Substitutions in a minibinder against the bacterial protein GWN26_12750

A tryptophan on a β-strand was the most distinctive residue of the site studied on the bacterial UPF0102 protein GWN26_12750. The rest of the site combined aliphatic side chains from strands and loops with helical segments rich in glutamate and aspartate. All structures and binding effects described here were predicted by computation, and none is an experimental result.

Target sequence: MSKQLGKWGEAVAAAFLIKKGFELIEKNWRAHPGEIDLVMKDRDEIVFIEVKTRSDIGFGYPEESITDKKIQSLVESCEKYINEKEIDSNWRLDVISIIGDENGIKNIKHIDGLEV

Starting binder sequence: QEGLTPAEQVALFIREKKALVARRDEINARLRKYKGDPGSPEYQEARRELKETQAQIFILALREVARANQ

Predicted starting complex, target first:
Amino acid sequence: MSKQLGKWGEAVAAAFLIKKGFELIEKNWRAHPGEIDLVMKDRDEIVFIEVKTRSDIGFGYPEESITDKKIQSLVESCEKYINEKEIDSNWRLDVISIIGDENGIKNIKHIDGLEV
Amino acid sequence: QEGLTPAEQVALFIREKKALVARRDEINARLRKYKGDPGSPEYQEARRELKETQAQIFILALREVARANQ
Repeated sequence: MSKQLGKWGEAVAAAFLIKKGFELIEKNWRAHPGEIDLVMKDRDEIVFIEVKTRSDIGFGYPEESITDKKIQSLVESCEKYINEKEIDSNWRLDVISIIGDENGIKNIKHIDGLEV
Repeated sequence: QEGLTPAEQVALFIREKKALVARRDEINARLRKYKGDPGSPEYQEARRELKETQAQIFILALREVARANQ
């Protein structure tokens, strides 16, 4: 994923979630060695966001590239954030999956770890 | 897999997710109980279990989306 496309995707994901009532807390927080794309707040819960963006569906849906190993790494990064900021609220990890580019959004999907 | 209908697949997903969310709620209650001593073995174990449970919930959510993308 190009740096330009990734930066666009993060901005789109943040705007999408803000419209849903989330509060933006932080962007691109570096966990050694990983990184958290967005840290949001949904009511009393901290929601960590992994943003996956592709310009076209030709290589499958963006979220399908997320491996079990990547998920373990993301969860480690989330815990590092919780520890460093001394947060005692509940937290979860969500994904925003985007197909599109700066010319427009073709598809956006919120994969919510709590939604049934 | 196993010949489940789409309705049966959704029901299985819902049941599995409810179980994991209930476990997460139980772990969060343990974290609150021991938060006054975060160096304790009880608190650290709950932290580790929360991390594992959150990963399992997310993996399950991704699998359901993958089924829906077909």

The 70-residue binder met the target with two helices. Helix 1 lay against the target's C-terminal loop and Asn90, while helix 2 ran from target Glu79 and Trp91, past Ile71 and Val95, to Tyr61 and Glu63. Each mutant carried one binder substitution, made in the best design so far and compared with it.

Mutant 1. Tryptophan in place of Arg24 was predicted to be severely damaging. The arginine, on helix 1, had rested against target Leu114, whereas the mutant could not be placed reliably on the target. A rigid indole may not fit where a flexible chain did, although no dependable contacts were available to confirm this.

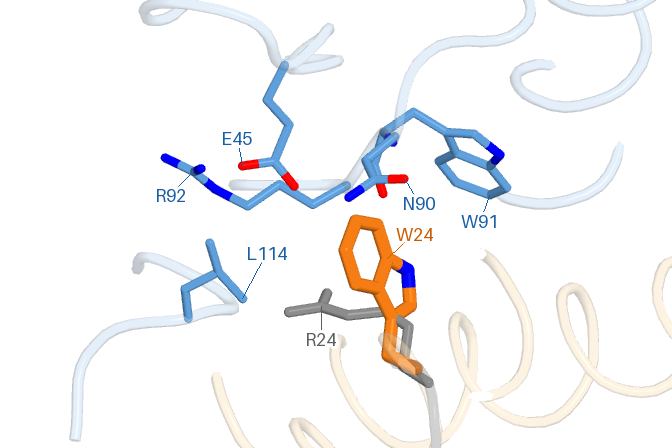
Tryptophan (orange) in place of Arg24 (gray), overlaid on the earlier pose, with target Glu45, Trp91 and Leu114 in blue. The close-ups each come from a single predicted structure, whose polar contacts are dashed; some don't hold up in repeat predictions, and the text doesn't count them.

Mutant 2. Phenylalanine in place of Leu62 came out far behind in the prediction. From helix 2, leucine had nestled among target Glu63, Ile66, Ile71 and Ile111. The ring retained only Ile66, and binder Ile59 lost its contact with target Asp68. This largely nonpolar recess was probably too tight for an aromatic side chain.

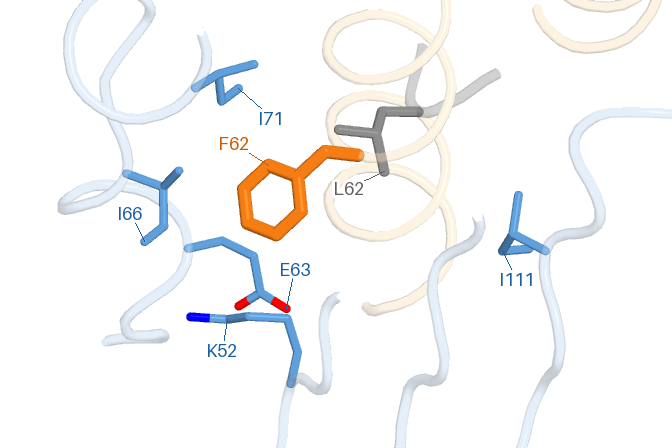
Phenylalanine in place of Leu62, with target Glu63, Ile66, Ile71 and Ile111.

Mutant 3. Histidine in place of Asn28 gave a poorer predicted binder. This helix 1 position still touched target Asn90 and now also formed a hydrogen bond to it. However, binder Lys17 no longer lay against target Glu115, nor binder Leu62 against target Glu63. The new bond may have added little, since polar groups must give up water to pair with each other.

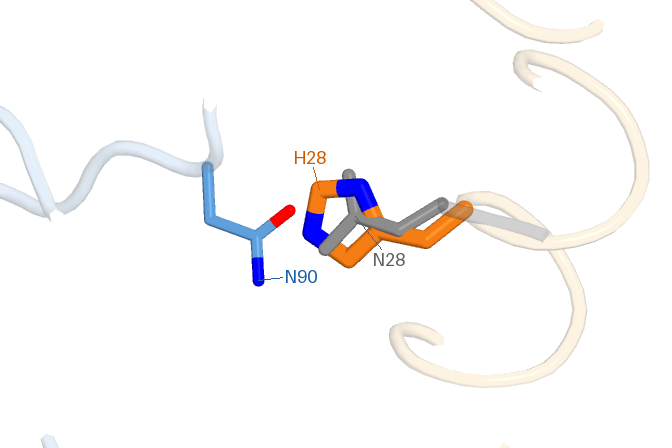
Histidine in place of Asn28, with target Asn90.

Mutant 4. Asparagine in place of Arg47 was predicted to destabilize the complex. The helix 2 arginine had formed a salt bridge with target Glu79 and a hydrogen bond with Asn83; the shorter, neutral amide only hydrogen-bonded to Glu79. Binder Lys51 also parted from target Glu76, and binder Ile59 from target Asp68. Length and positive charge both seemed useful at this spot on the acidic helix.

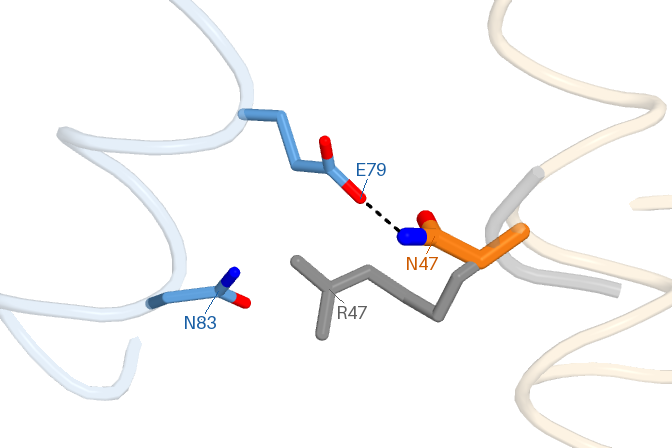
Asparagine in place of Arg47, with target Glu79 and Asn83.

Mutant 5. Tryptophan in place of Val65 was markedly inferior by the score. Valine, late in helix 2, had fitted against target Glu63, Lys109 and Ile111. The indole kept Ile111 but exchanged the others for Lys52 and Ser97, with a hydrogen bond to the serine. Binder Lys51 and Ile59 lost target Glu76 and Asp68, respectively, suggesting that the added bulk disturbed the seating of the helix.

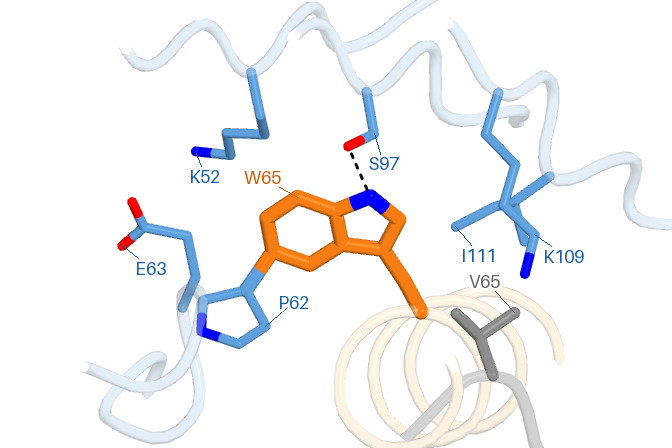
Tryptophan in place of Val65, with target Lys52, Glu63, Ser97, Lys109 and Ile111.

Mutant 6. With valine in place of Ile59, the design came out behind in the prediction. Isoleucine had reached from helix 2 to target Asp68 and Ile71, whereas valine, one carbon smaller, touched only Ile71. Binder Lys51 also stopped resting against target Glu76. The extra carbon appeared to help span this stretch of target helix.

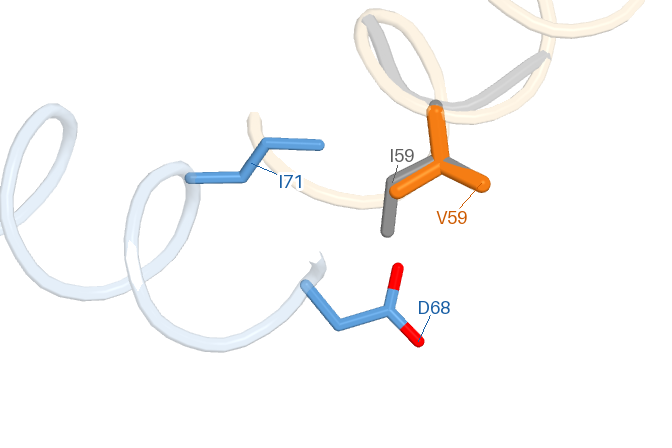
Valine in place of Ile59, with target Asp68 and Ile71.

Mutant 7. Tyrosine in place of Ile59 was predicted to be damaging. Like valine, it kept target Ile71 and lost Asp68, and a new contact between binder Phe13 and target Val116 did not compensate. Because smaller and larger residues lost the same contact, the shape of isoleucine probably mattered more than volume alone.

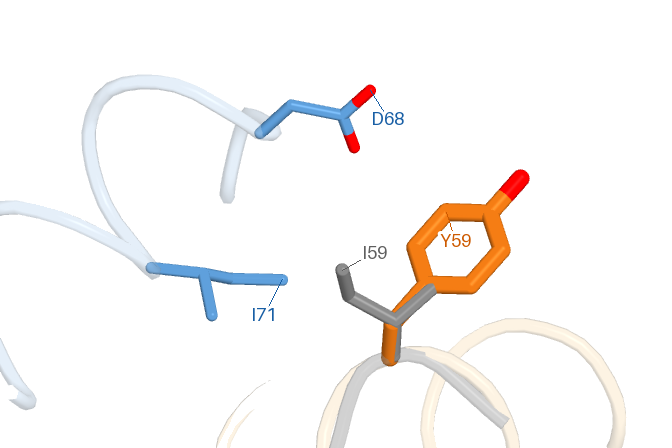
Tyrosine in place of Ile59, with target Asp68 and Ile71.

Mutant 8. Asparagine in place of Phe58 produced a much poorer predicted binder. In the middle of helix 2, phenylalanine had covered target Ile71 and the strand residues Leu93, Asp94 and Val95. No trustworthy arrangement of the mutant complex emerged. A plausible cause was the cost of burying an amide against a mostly hydrophobic surface.

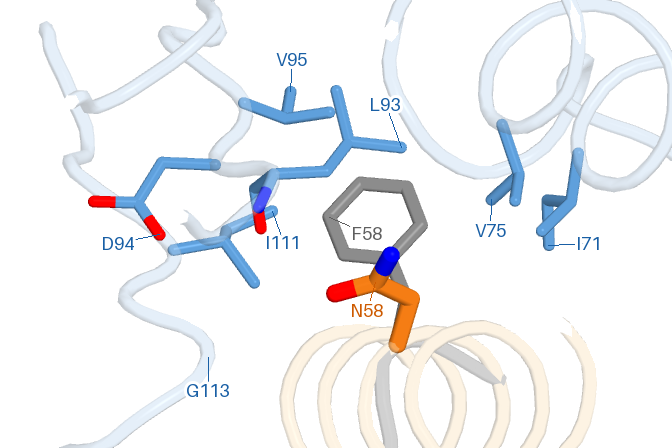
Asparagine in place of Phe58, overlaid on the earlier pose, with target Ile71, Leu93, Asp94 and Val95.

Mutant 9. Alanine in place of Phe58 was inferior by the score. The ring's contacts with target Ile71 and Leu93 through Val95 disappeared, and the binder shifted, with alanine touching target Trp91. Binder Lys17 traded its hydrogen bonds to the backbone of target Asp112 and Glu115 for a bond to Leu114. Alanine was less costly than asparagine, perhaps because it underfilled the hydrophobic patch without bringing a polar group into it.

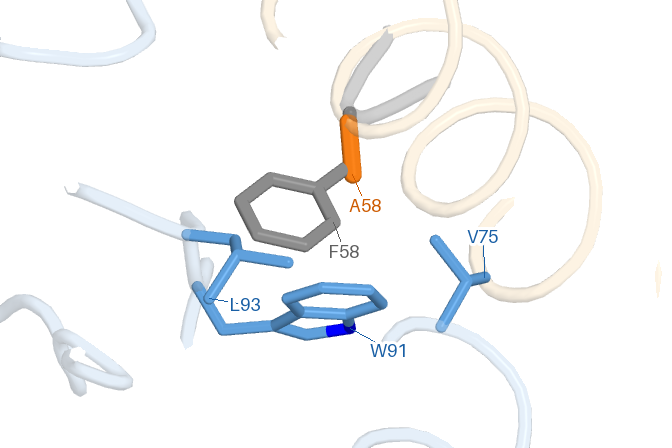
Alanine in place of Phe58, with the earlier binder overlaid on the new pose and target Val75, Trp91 and Leu93 shown.

Mutant 10. Glutamate in place of Arg32 was predicted to destabilize the complex. The helix 1 arginine had only grazed target Asn90, and glutamate found no lasting partner. Binder Lys35 lost its salt bridge to target Asp88, although binder Arg24 gained one to target Glu45. These mixed changes did not clearly explain the result; added negative charge near an acidic target may have contributed.

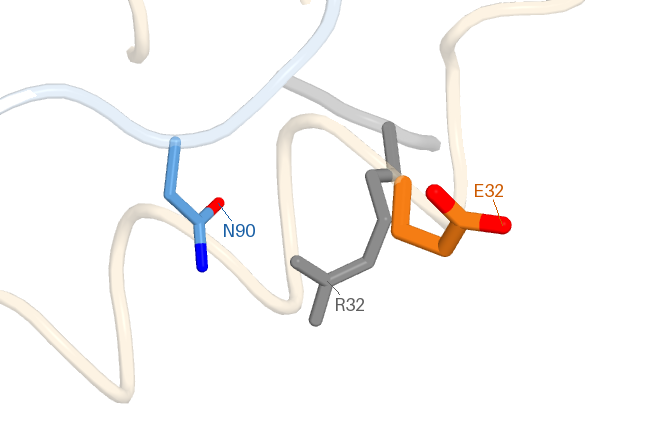
Glutamate in place of Arg32, with target Asn90.

Mutant 11. Tryptophan in place of Gln54 came out behind in the prediction. Glutamine, on helix 2, had lain against target Trp91 and hydrogen-bonded to its backbone. The indole spread over target Trp91, Arg92 and Leu114 but lacked that bond, and binder Lys17 lost its bond to target Asp112. Broader coverage apparently could not replace a well-placed amide.

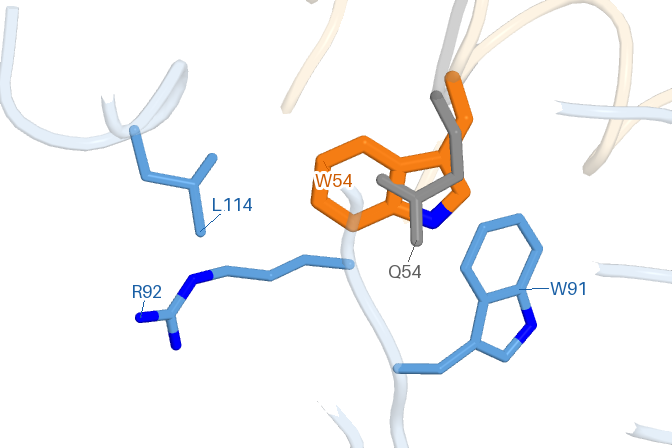
Tryptophan in place of Gln54, with target Trp91, Arg92 and Leu114.

Mutant 12. Arginine in place of Leu62 was predicted to be highly damaging, leaving the starting sequence as the best design so far. Leucine's fit against target Glu63, Ile66, Ile71 and Ile111 gave way to a complex of uncertain geometry. Despite the nearby glutamate, a long, charged side chain was probably hard to accommodate among the isoleucines.

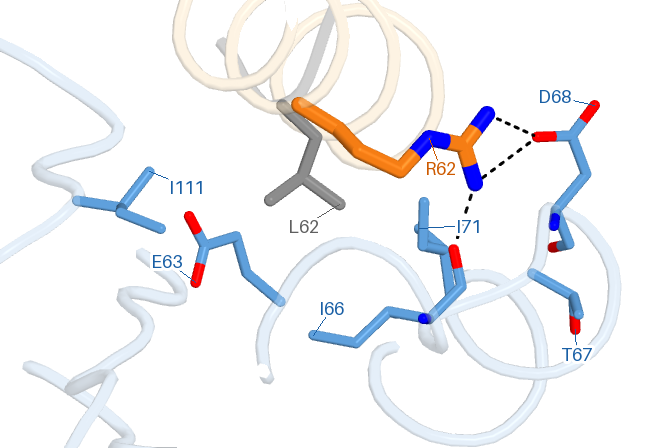
Arginine in place of Leu62, with target Glu63, Ile66, Asp68, Ile71 and Ile111.

Mutant 13. Phenylalanine in place of Asn28 gave a far better predicted binder and was carried forward. Asparagine had touched only target Asn90, while the ring reached Trp91 as well. Along helix 1, binder Val21 gained contact with target Leu114, binder Arg24 formed a salt bridge with target Glu45, and binder Lys17 bonded to the backbone of target Gly113. Binder Arg47 lost its hydrogen bond to target Asn83. Aromatic contact with the tryptophan probably helped seat the whole first helix.

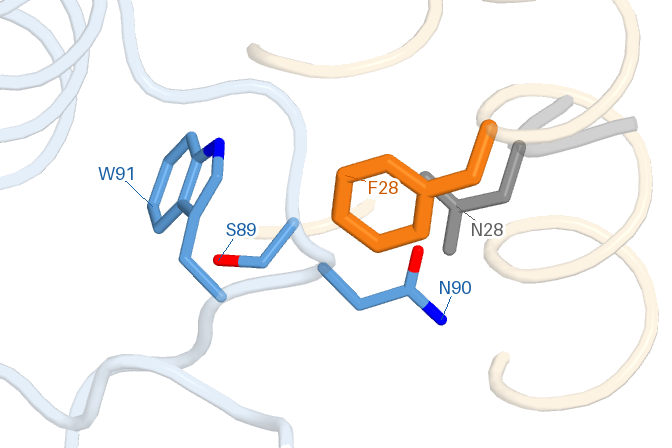
Phenylalanine in place of Asn28, with target Ser89, Asn90 and Trp91.

Mutant 14. Methionine in place of Phe58 was predicted to stabilize the complex further, and it joined Phe28 in the best design so far. Methionine preserved the ring's contacts with target Ile71, Leu93, Asp94 and Val95 and added Ile111. Taken with the asparagine and alanine mutants, this suggested that the patch needed a sizeable nonpolar side chain, and that a flexible one followed its contours more closely than a flat ring.

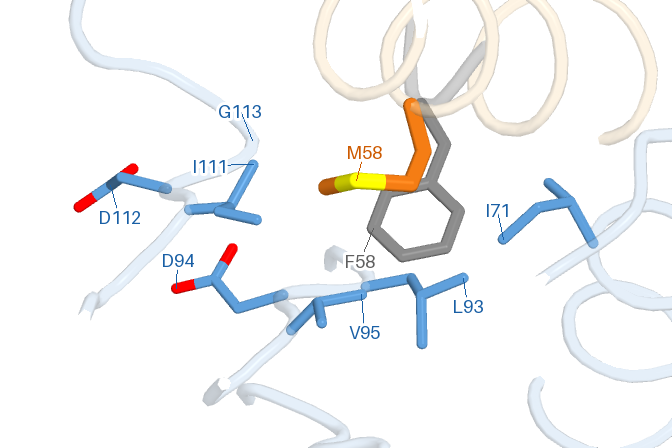
Methionine in place of Phe58, with target Ile71, Leu93, Asp94, Val95 and Ile111.

Mutant 15. Leucine in place of Asn69 came out far behind the Phe28 and Met58 design in the prediction. At the end of helix 2, asparagine had leaned on target Tyr61 and hydrogen-bonded to Glu63, Glu64 and Lys109. The mutant's position on the target was left unresolved. Leucine is similar in size but its side chain cannot form hydrogen bonds, so that polar network probably anchored the helix end.

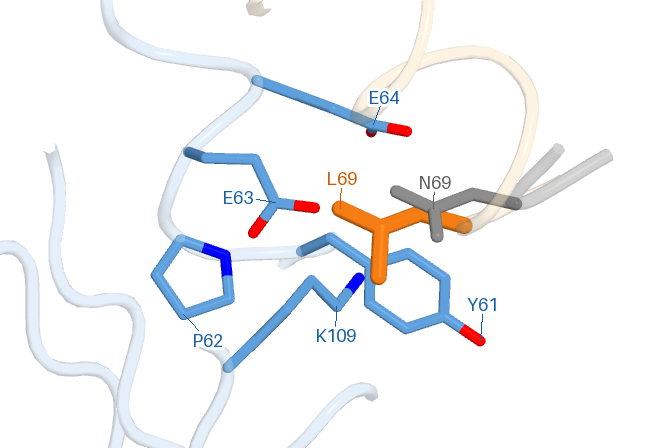
Leucine in place of Asn69, overlaid on the earlier pose, with target Tyr61, Glu63, Glu64 and Lys109.

Mutant 16. Glutamine in place of Phe28 was inferior by the score, so phenylalanine was retained. Glutamine touched target Asn90 and hydrogen-bonded to it but did not reach Trp91. Histidine had behaved in the same way, supporting the inference that this position gained more from nonpolar contact with the tryptophan than from a polar bond to the adjacent loop.

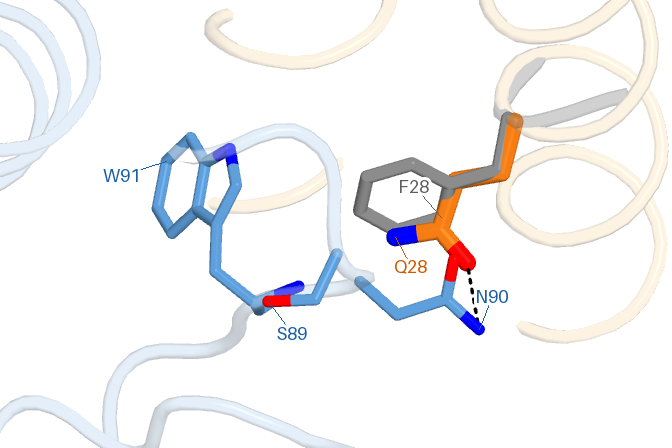
Glutamine in place of Phe28, with target Ser89, Asn90 and Trp91.

Mutant 17. Asparagine in place of Lys18 was predicted to be tolerated, with essentially no change, and was not kept. The helix 1 lysine had merely brushed target Val116, and asparagine made no persistent contact. Among other changes, binder Ile14 lost target Val116, binder Lys17 rearranged its backbone partners, and binder Ala55 and Ile57 gained target Gln72 and Leu114, respectively. The position appeared peripheral, with the surrounding gains and losses roughly in balance.

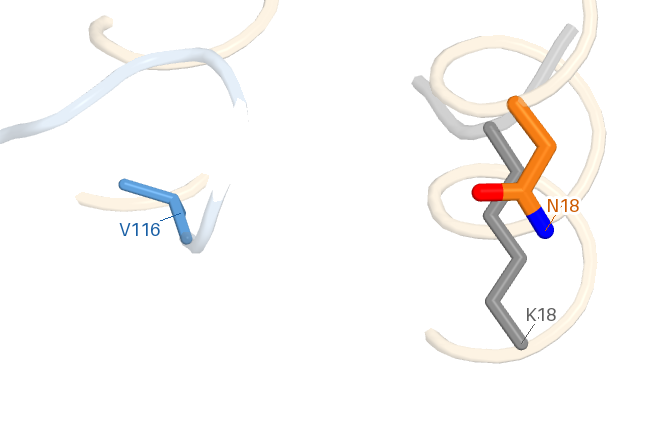
Asparagine in place of Lys18, with target Val116.

Mutant 18. Glutamine in place of Leu62 came out about level in the prediction, and leucine stayed. Glutamine gave up the close fit against target Glu63, Ile66, Ile71 and Ile111 but hydrogen-bonded to the Glu63 backbone, while binder Ala55 gained target Gln72. The new bond may have offset the lost nonpolar contact. Given the phenylalanine and arginine results, moderate size and perhaps neutrality seemed more important here than strict hydrophobicity.

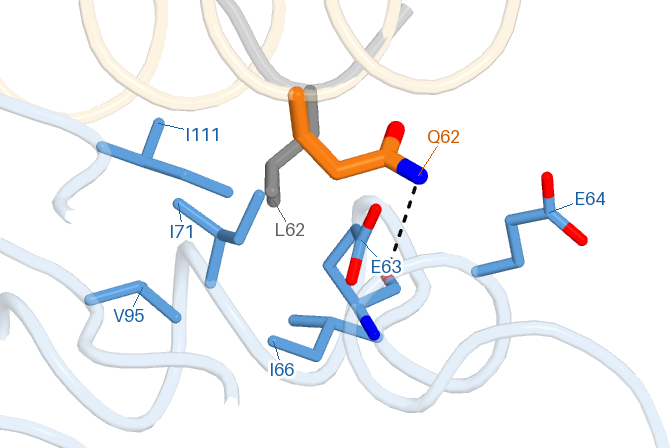
Glutamine in place of Leu62, with target Glu63, Ile66, Ile71 and Ile111.

Mutant 19. Aspartate in place of Lys51 was roughly equivalent by the score and was not adopted. From helix 2, lysine had lain across target Val75, Glu76 and Glu79, forming salt bridges with the glutamates. Aspartate still touched Val75 and Glu79, but it lost the bridges and brought a like charge close to Glu79. The contacts did not explain the absence of a penalty, although salt bridges exposed to water often contribute little net stability.

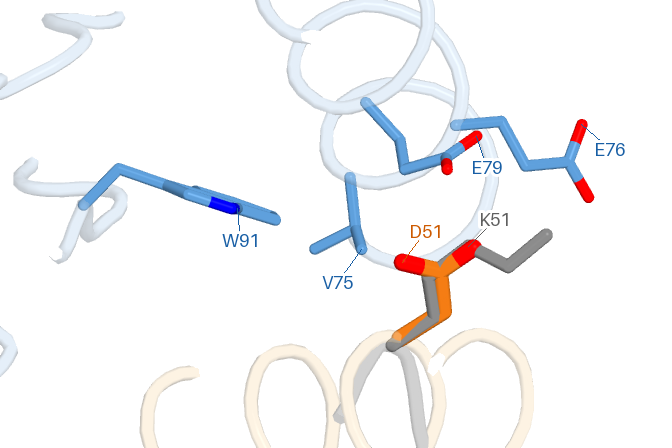
Aspartate in place of Lys51, with target Val75, Glu76, Glu79 and Trp91.

The best design overall was mutant 14, with phenylalanine in place of Asn28 and methionine in place of Phe58. It was a far better predicted binder than the starting design, and its interface was modelled with confidence.

Final binder sequence: QEGLTPAEQVALFIREKKALVARRDEIFARLRKYKGDPGSPEYQEARRELKETQAQIMILALREVARANQ

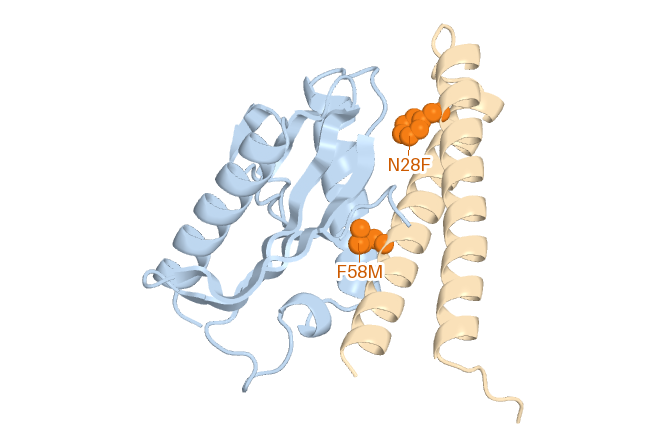
The final complex, with the target in pale blue, the binder in pale orange, and the substituted Phe28 and Met58 side chains as orange spheres.

The predictions favored a binder that covered two nonpolar features of this target. Target Trp91 was best served by phenylalanine at binder position 28, which gave the largest gain; polar residues there reached only target Asn90. The patch around target Ile71, Leu93, Val95 and Ile111 favored a large hydrophobic residue at position 58, with flexible methionine ahead of phenylalanine. Nearby on helix 2, fit appeared to outweigh bulk, and the preferred residues were isoleucine at 59, leucine or glutamine at 62, and valine at 65.

Around this core, the predictions favored particular polar groups on the binder: Asn69 for hydrogen bonds to target Glu63, Glu64 and Lys109, Gln54 for the backbone of target Trp91, and Arg47 for a salt bridge with target Glu79. Binder Lys17 bonded to the backbone of the target's C-terminal loop but was never varied, whereas Lys18 and Lys51 each accepted the one replacement tried. The choices to avoid, by these predictions, were tryptophan at 24, 54 or 65, phenylalanine or arginine at 62, a small or polar residue at 58, valine or tyrosine at 59, glutamate at 32, a short neutral residue at 47, and a nonpolar residue at 69.